The target was an anti-sigma factor antagonist from Actinomycetes.

Target sequence: MTDSDLHLDIVETRGPLAVAAVRGEMDLHTTADFYPRATALIDDHPHVILDLSGITFCDSSGLNTLLRLRRHADENGGRLTLAAPTDRVMHILRLTGIDTVFPLYADVTEARAAQPPRPS

Starting nanobody, numbered sequentially along the chain: QVQLVESGGGLVQAGGSLRLSCAASGYTSSIYRMGWYRQAPGKERELVAGITTDGDIGYYADSVKGRFTISRDNAKNTVYLQMNSLKPEDTAVYYCAALLRSSLDEPYWGQGTQVTVSS

Structure prediction before any mutation:
Amino acid sequence: MTDSDLHLDIVETRGPLAVAAVRGEMDLHTTADFYPRATALIDDHPHVILDLSGITFCDSSGLNTLLRLRRHADENGGRLTLAAPTDRVMHILRLTGIDTVFPLYADVTEARAAQPPRPS
Amino acid sequence: QVQLVESGGGLVQAGGSLRLSCAASGYTSSIYRMGWYRQAPGKERELVAGITTDGDIGYYADSVKGRFTISRDNAKNTVYLQMNSLKPEDTAVYYCAALLRSSLDEPYWGQGTQVTVSS
Repeated sequence: MTDSDLHLDIVETRGPLAVAAVRGEMDLHTTADFYPRATALIDDHPHVILDLSGITFCDSSGLNTLLRLRRHADENGGRLTLAAPTDRVMHILRLTGIDTVFPLYADVTEARAAQPPRPS
Repeated sequence: QVQLVESGGGLVQAGGSLRLSCAASGYTSSIYRMGWYRQAPGKERELVAGITTDGDIGYYADSVKGRFTISRDNAKNTVYLQMNSLKPEDTAVYYCAALLRSSLDEPYWGQGTQVTVSS
């Protein structure tokens, strides 16, 4: 078992939309295994809501990973939405201005309500 | 401990281009993110663009996406903001900011450089 596992738990999938909970710490040691799992989810469901309520730490590697996933979702014609960041994670998102470049909601219910309708 | 010096501002006609530079000096090895902010008269300071130092991934405010490009020269501890297709609403003081691992809660700020876009 690695010393800082980062878990991606799929909560719901519905057509092009997936909701996934992320738990652990987002840092250099955890994001390498997390990234391919998250891109696989985006490949199957271009609109992803990431529930961040279980993220206790996020450093520059974690921020970089979120930005890479955003780009991947955009390239798939979808959108990566962030929900329920902890106060600590929200603080670093605000300090970097990254909070202004994602759709960001206080909870998953609000994030779901904000998803665009899909014609297909 | 870290000093940031912006340069490259000035007066330019709408549709023109400018390139801003932000050179970091001092204890730069712990910088993990650099960014550009701007503040127009009577407005709040707002993010323009940021870049992480370990992934070199730029991110942008919607108002500048497609027109501005942030980049980093790893060897010189310098970030650039290439500003194309400038509009009068881009007129502002542009500030460089850096976040350090050792100063987790507070960014370091430059003194700012004026960009004025005339119509």

All structures and effects on binding described here were computed by a model, and none were measured.

The first candidate carried D54N, in the binder's CDR2, and it ranked far worse than the starting design, our initial reference. D54 had rested against the target's S60 and hydrogen-bonded to it. With asparagine there, the model could not place the nanobody reliably. Asparagine keeps the shape of aspartate but drops the charge and turns an acceptor into a donor, so the carboxylate itself probably mattered.

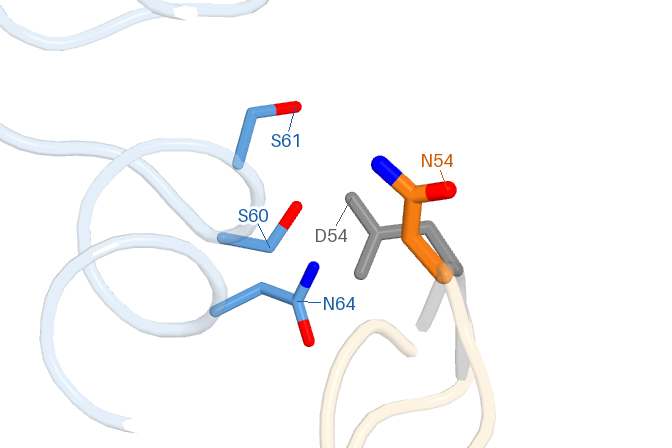
D54N on the reference pose near target S60, S61 and N64, with the old side chain gray, the new one orange and target residues blue. Only one of the repeated predictions is pictured each time, with dashes for its possible hydrogen bonds; a bond that most other predictions lack is treated as absent in the text.

T52S/R101Y also ranked far worse. In the reference, T52 in CDR2 made a hydrogen bond to the target's N64, and R101 in CDR3 made one to the target's S60. Serine keeps the hydroxyl but loses a methyl group, while tyrosine replaces a flexible cation with a stiff ring. No dependable complex emerged, and either edit could have been responsible.

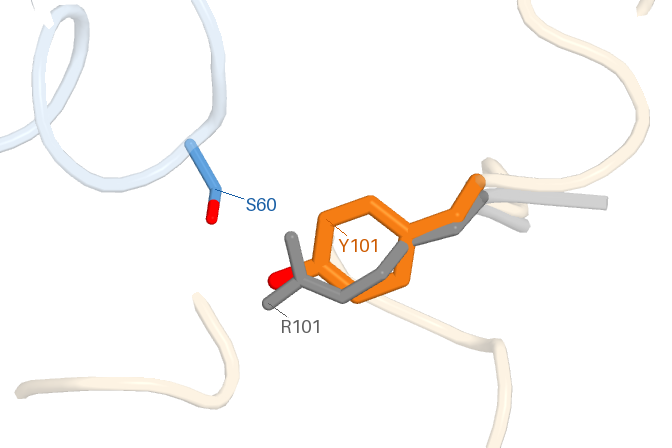
R101Y overlaid on the reference pose, beside target S60.

With Y59A/D105N, predicted affinity was much lower, and the binding mode was again uncertain. Y59 in CDR2 had covered the target's L67, T96, I98 and V101 and hydrogen-bonded to the backbone of T96. D105 in CDR3 only grazed the target's H91 and L95. Stripping the ring from that largely hydrophobic patch was the likelier cause, although it was not tested alone.

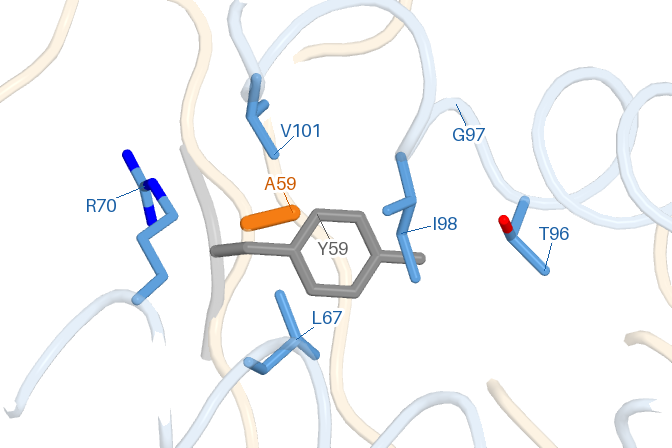
Y59A overlaid on the reference pose, among target L67, R70, T96, G97, I98 and V101.

Next came G55S/I57F, both in CDR2, which ranked far below the reference. G55 had sat at the edge of the target's N64, and I57 lay along the target helix bearing N64, L67 and R68. Serine may have restricted a turn, or phenylalanine may have been too bulky. Without a trustworthy structure, we could not tell.

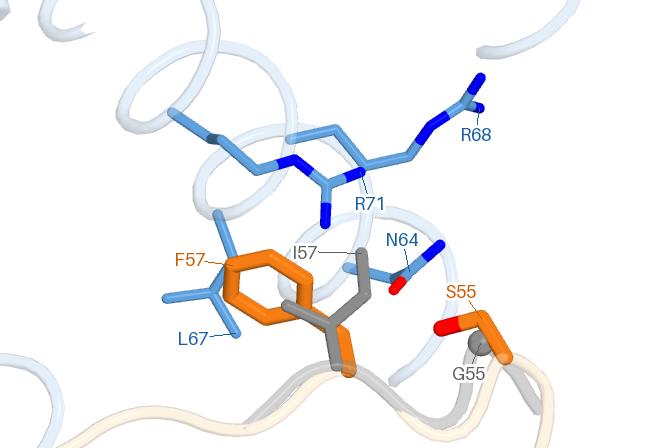
G55S/I57F overlaid on the reference pose, facing target N64, L67, R68 and R71.

Y32H/T52K gave a much lower predicted affinity and no well-defined complex. Y32 in CDR1 had leaned on the target's S60 and I92, and histidine offered a smaller, more polar ring. Lysine put a long, charged chain where T52 had bonded to the target's N64. Both edits plausibly made these contacts more costly to bury.

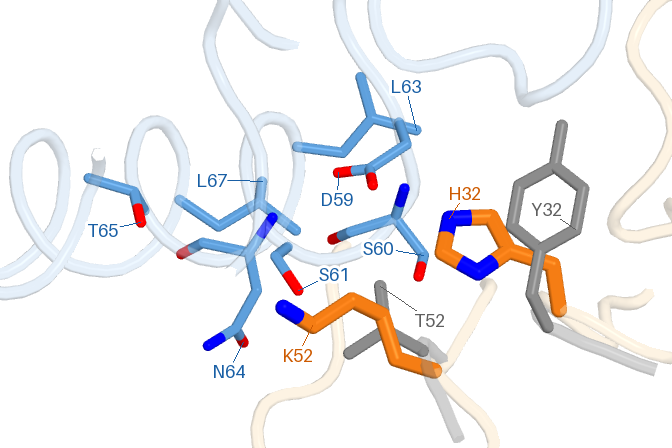
Y32H/T52K overlaid on the reference pose, near target D59, S60, S61, L63, N64, T65 and L67.

The single edit I57T ranked far worse, leaving the model unsure where the binder sat. Threonine branches like isoleucine but is shorter and polar. This suggested that the binder needed the hydrocarbon of I57 against the target's L67 and the nonpolar stretches of N64 and R68.

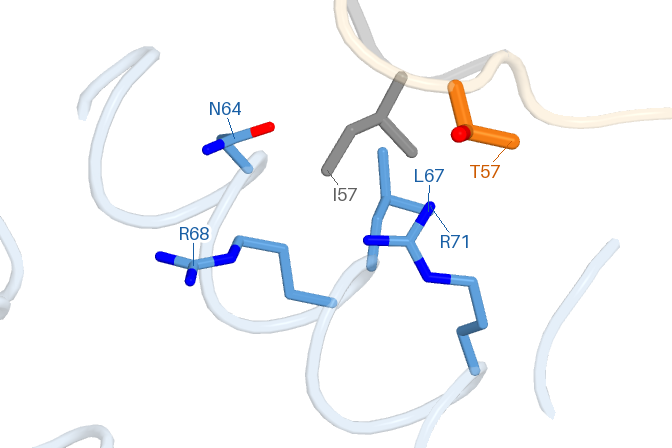
I57T overlaid on the reference pose, opposite target N64, L67, R68 and R71.

Y32M ranked better and became the reference. Methionine kept the tyrosine's contacts with the target's S60 and I92 and also reached the target's D59. An aromatic ring was therefore dispensable here, and a flexible, nonpolar chain may simply have fitted the surface more closely.

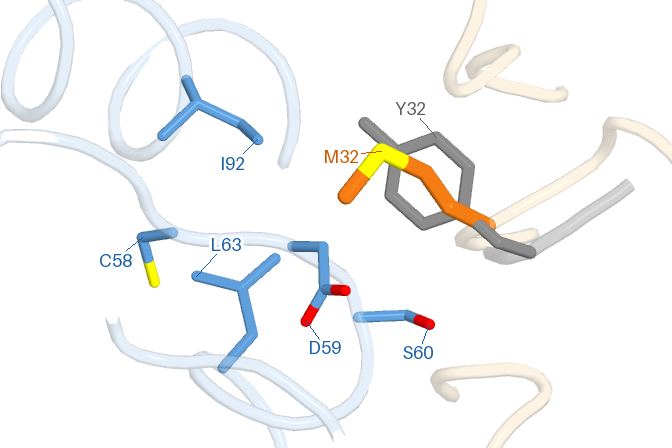
Y32M beside target C58, D59, S60, L63 and I92.

On that background, M32V/T53V/L104I/D105G had a far lower predicted affinity, with no reliable placement. Valine shortened the side chain that had spanned the target's D59, S60 and I92. In CDR3, L104 had bonded to the target's H91 through its backbone, which a branched isoleucine and a neighbouring glycine might have disturbed. T53 and D105 had only brushed the target. The loss could not be pinned on any one edit.

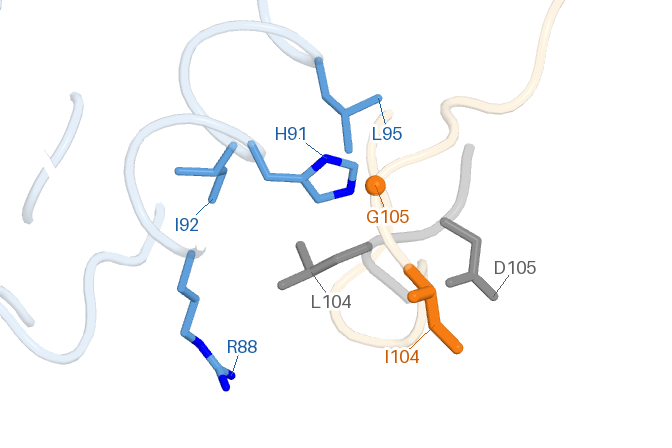
L104I/D105G overlaid on the reference pose, near target R88, H91, I92 and L95.

The CDR3 pair L99I/P107K ranked far worse, and the nanobody shifted on the target. Both original residues had touched the target's L95. Now I99 met the target's T96 instead, and K107 hydrogen-bonded to the L95 backbone. The binder's R33 left L95 and T96 for hydrogen bonds with the target's S60 and N64, while its Y37 gained a bond to the T96 backbone and its M32 lost the target's D59. The new polar contacts apparently did not repay the weaker nonpolar hold on L95.

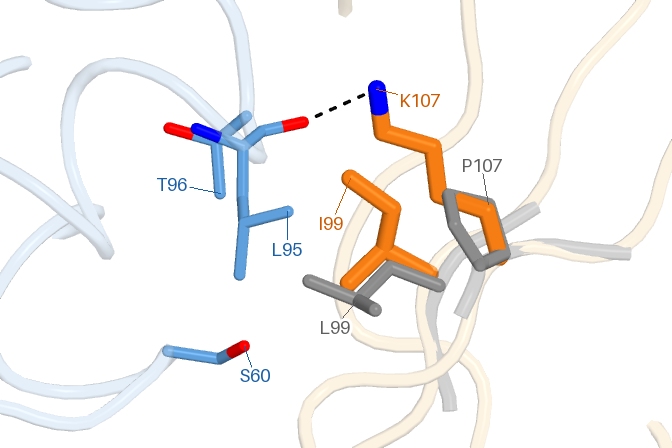
L99I/P107K near target S60, L95 and T96, with the old binder overlaid on the new pose.

T52I/P107K ranked better and was carried forward. In the reference of that moment, T52 only skimmed the target, whereas isoleucine settled against the target's S60, L63 and N64. K107 again bonded to the backbone of the target's L95, this time also keeping the side-chain contact that proline had made. These gains seemed to outweigh the loss of the binder's M32 contact with D59 and its D54 bonds to S61. The same lysine had now appeared in a loss and a gain, so its companions mattered.

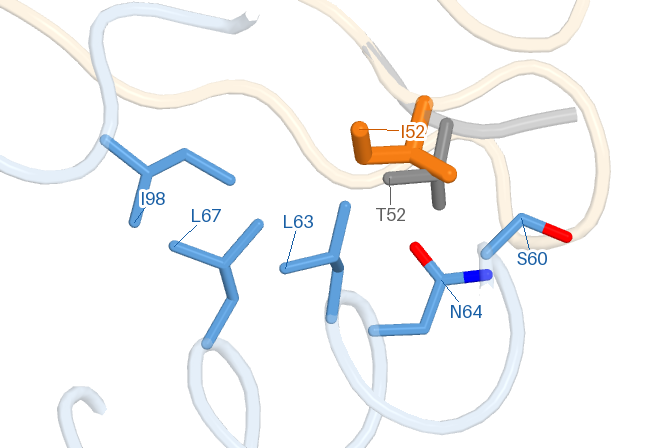
T52I among target S60, L63, N64, L67 and I98.

For D54N/Y59L, predicted affinity was far lower and the complex was poorly defined. D54 had been bonding to the target's S60, and asparagine had already been damaging on its own. Leucine preserved some of Y59's hydrophobic character for the target's L67, I98 and V101, but it had no hydroxyl to offer the T96 backbone. Its separate cost remained unknown.

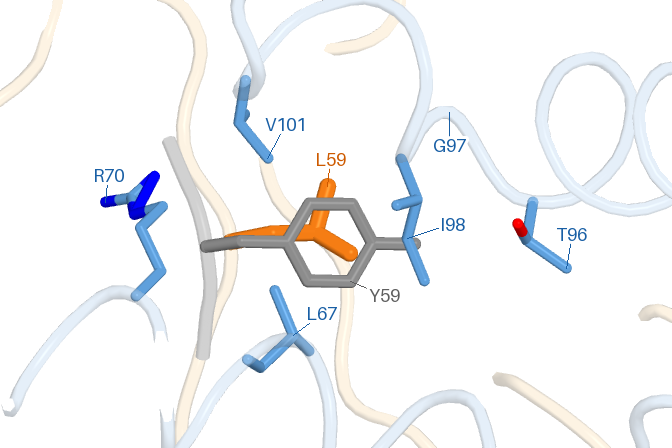
Y59L overlaid on the reference pose, near target L67, R70, T96, G97, I98 and V101.

R33Y/L99T ranked better, giving us a new reference. In CDR1, tyrosine gave up the arginine's hydrogen bond to the backbone of the target's L95 but stayed against T96. T99 still touched L95, as leucine had. The additions came elsewhere: the binder's I52 reached the target's T96 and I98, and its L104 met L95. Removing a long cation and trimming position 99 may have let the nonpolar surfaces close together.

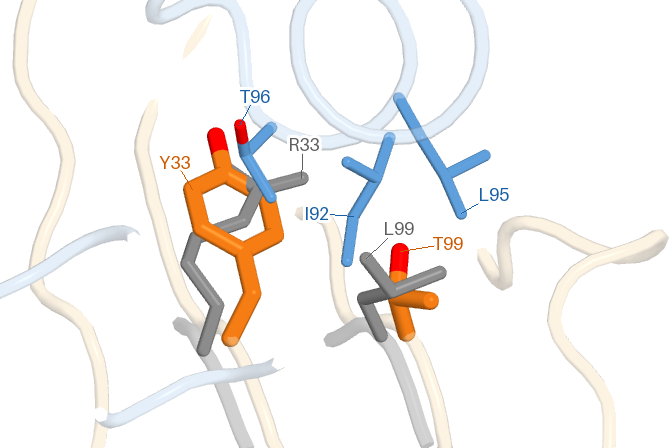
R33Y/L99T facing target I92, L95 and T96.

Y33D/G58T/T99I/L104G raised predicted affinity, and all four edits were kept. D33 stayed against the target's T96, and I99 covered both L95 and T96, where threonine had met only L95. G104 gave up leucine's contact with the target's L95 and the backbone bond to H91. Position 58 in CDR2 made no lasting contact before or after.

Elsewhere, the binder's framework Y37 bonded to the T96 backbone, and its D54 bonded to the target's S61 and, through its own backbone, to N64. The binder's I52 lost touch with the target's N64, T96 and I98. The benefit probably came from this overall resettling, and no edit could be credited alone. Isoleucine at 99, part of an earlier loss, was accommodated among these new neighbours.

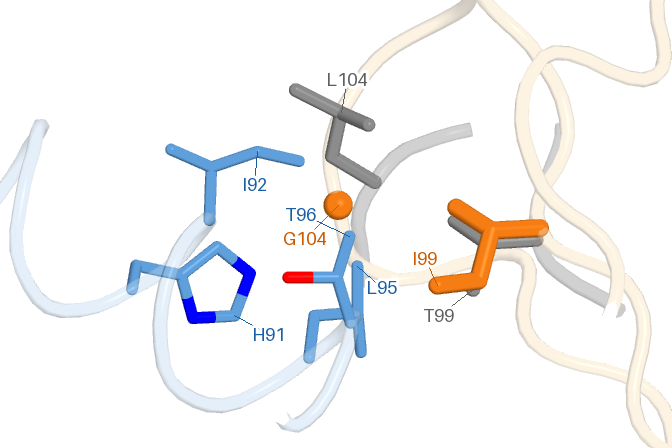
T99I/L104G beside target H91, I92, L95 and T96.

D33E/I57L ranked worse. E33 still lay against the target's T96, and L57 kept the target's N64 and L67 while adding R68. However, the binder's Y37 lost its bond to the T96 backbone. A longer acid or a differently branched side chain may have nudged the binder out of position, and the extra contact did not compensate.

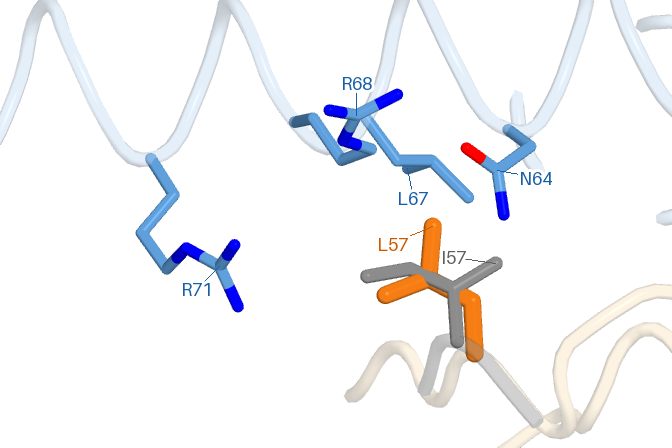
I57L opposite target N64, L67, R68 and R71.

S103R, in CDR3, left predicted affinity about the same, so the reference stood. Neither serine nor arginine engaged the target consistently, as would be expected of a position facing solvent. The binder's D54 and R101 both gained hydrogen bonds to the target's S60, with no evident benefit.

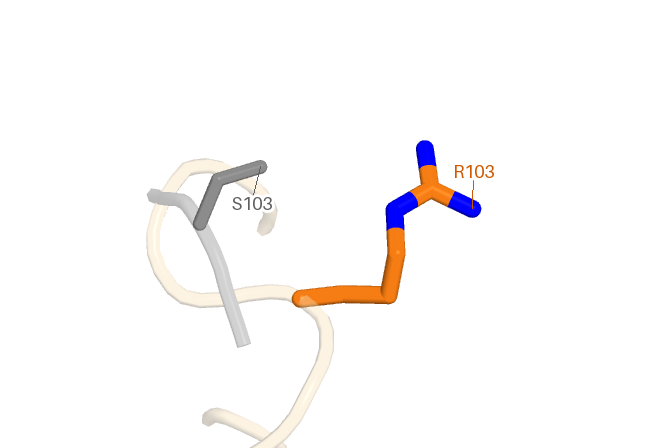
S103R with the old binder overlaid on the new pose and no target residue close enough to draw.

I57G/I99R ranked far worse. Glycine made a backbone hydrogen bond to the target's N64 but left no side chain to cover L67. R99 kept the target's L95 and T96 and reached I92, bringing a charge into mostly nonpolar surroundings. Meanwhile the binder's M32 lost the target's S60 and I92, and its D54 lost the bond to S61. A gap at one site and crowding at the other would plausibly explain the drop.

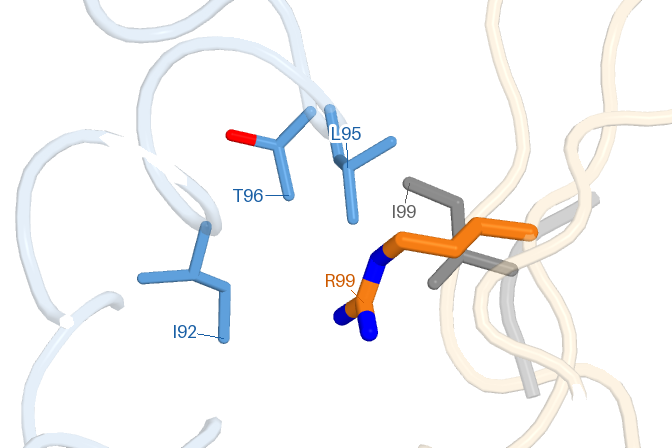
I99R against target I92, L95 and T96.

D33S/I99V ranked about level with the reference and was not adopted. Serine made only slight contact with the target's T96, while valine retained both L95 and T96. The binder's Y37 moved its hydrogen bond from the backbone of T96 to that of the target's G97. In this pairing at least, neither the charge at 33 nor the extra carbon at 99 seemed necessary.

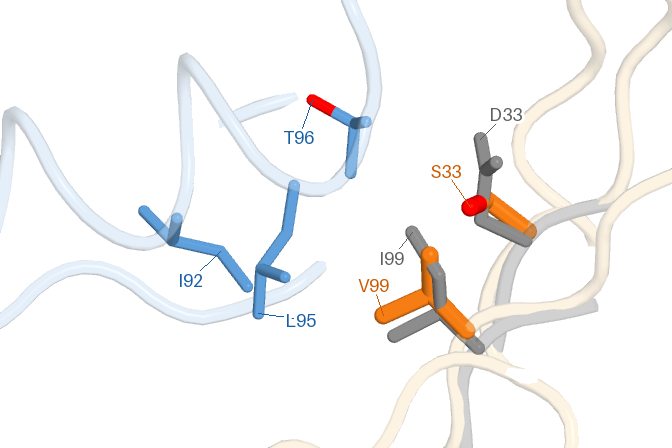
D33S/I99V near target I92, L95 and T96.

The best design overall thus carried Y32M/R33D/T52I/G58T/L99I/L104G/P107K relative to the start. It ranked far better than the starting nanobody, and its interface was predicted with confidence.

Final sequence: QVQLVESGGGLVQAGGSLRLSCAASGYTSSIMDMGWYRQAPGKERELVAGIITDGDITYYADSVKGRFTISRDNAKNTVYLQMNSLKPEDTAVYYCAAILRSSGDEKYWGQGTQVTVSS

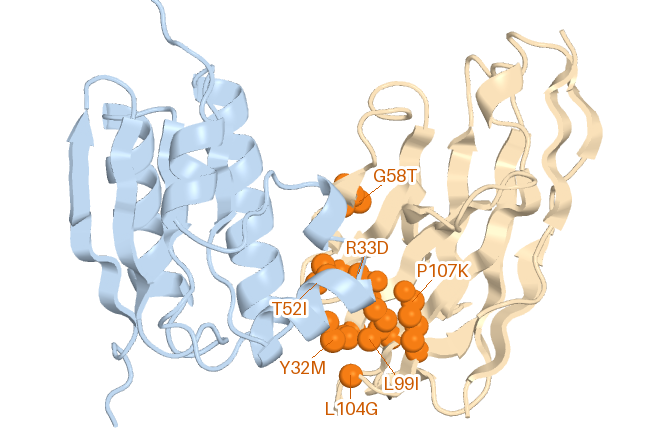
The final complex, with the target pale blue, the binder pale orange and side chains that differ from the start as orange spheres.

So what did this target want? The predictions favored nonpolar cover over two neighbouring regions, the helix from S60 to L67 and the stretch from I92 to V101, secured by hydrogen bonds. On the helix, they favored the binder's I52 against S60 and L63, its I57 against N64 and L67, and its D54 bonding to S61 and N64. A flexible M32 linked the target's S60 to I92, and Y59 spanned the target's L67, T96, I98 and V101 while bonding to the T96 backbone.

Around the target's L95 and T96, the predictions favored a compact, branched residue at binder position 99, such as isoleucine or valine, with a short aspartate or serine at 33. The binder's K107 and Y37 bonded to the target's backbone there. The framework also contributed L47 against the target's G97, and K65 in a salt bridge with the target's D74, though close to the similarly charged R70.

The clearest things to avoid were asparagine at binder position 54 and threonine at 57, each damaging alone. Every other replacement of I57 or Y59 also ranked worse, as did serine or lysine at 52 and arginine at 99, though always alongside another edit. Extra hydrogen bonds were no guarantee of higher predicted affinity, especially when they came at the expense of nonpolar contact.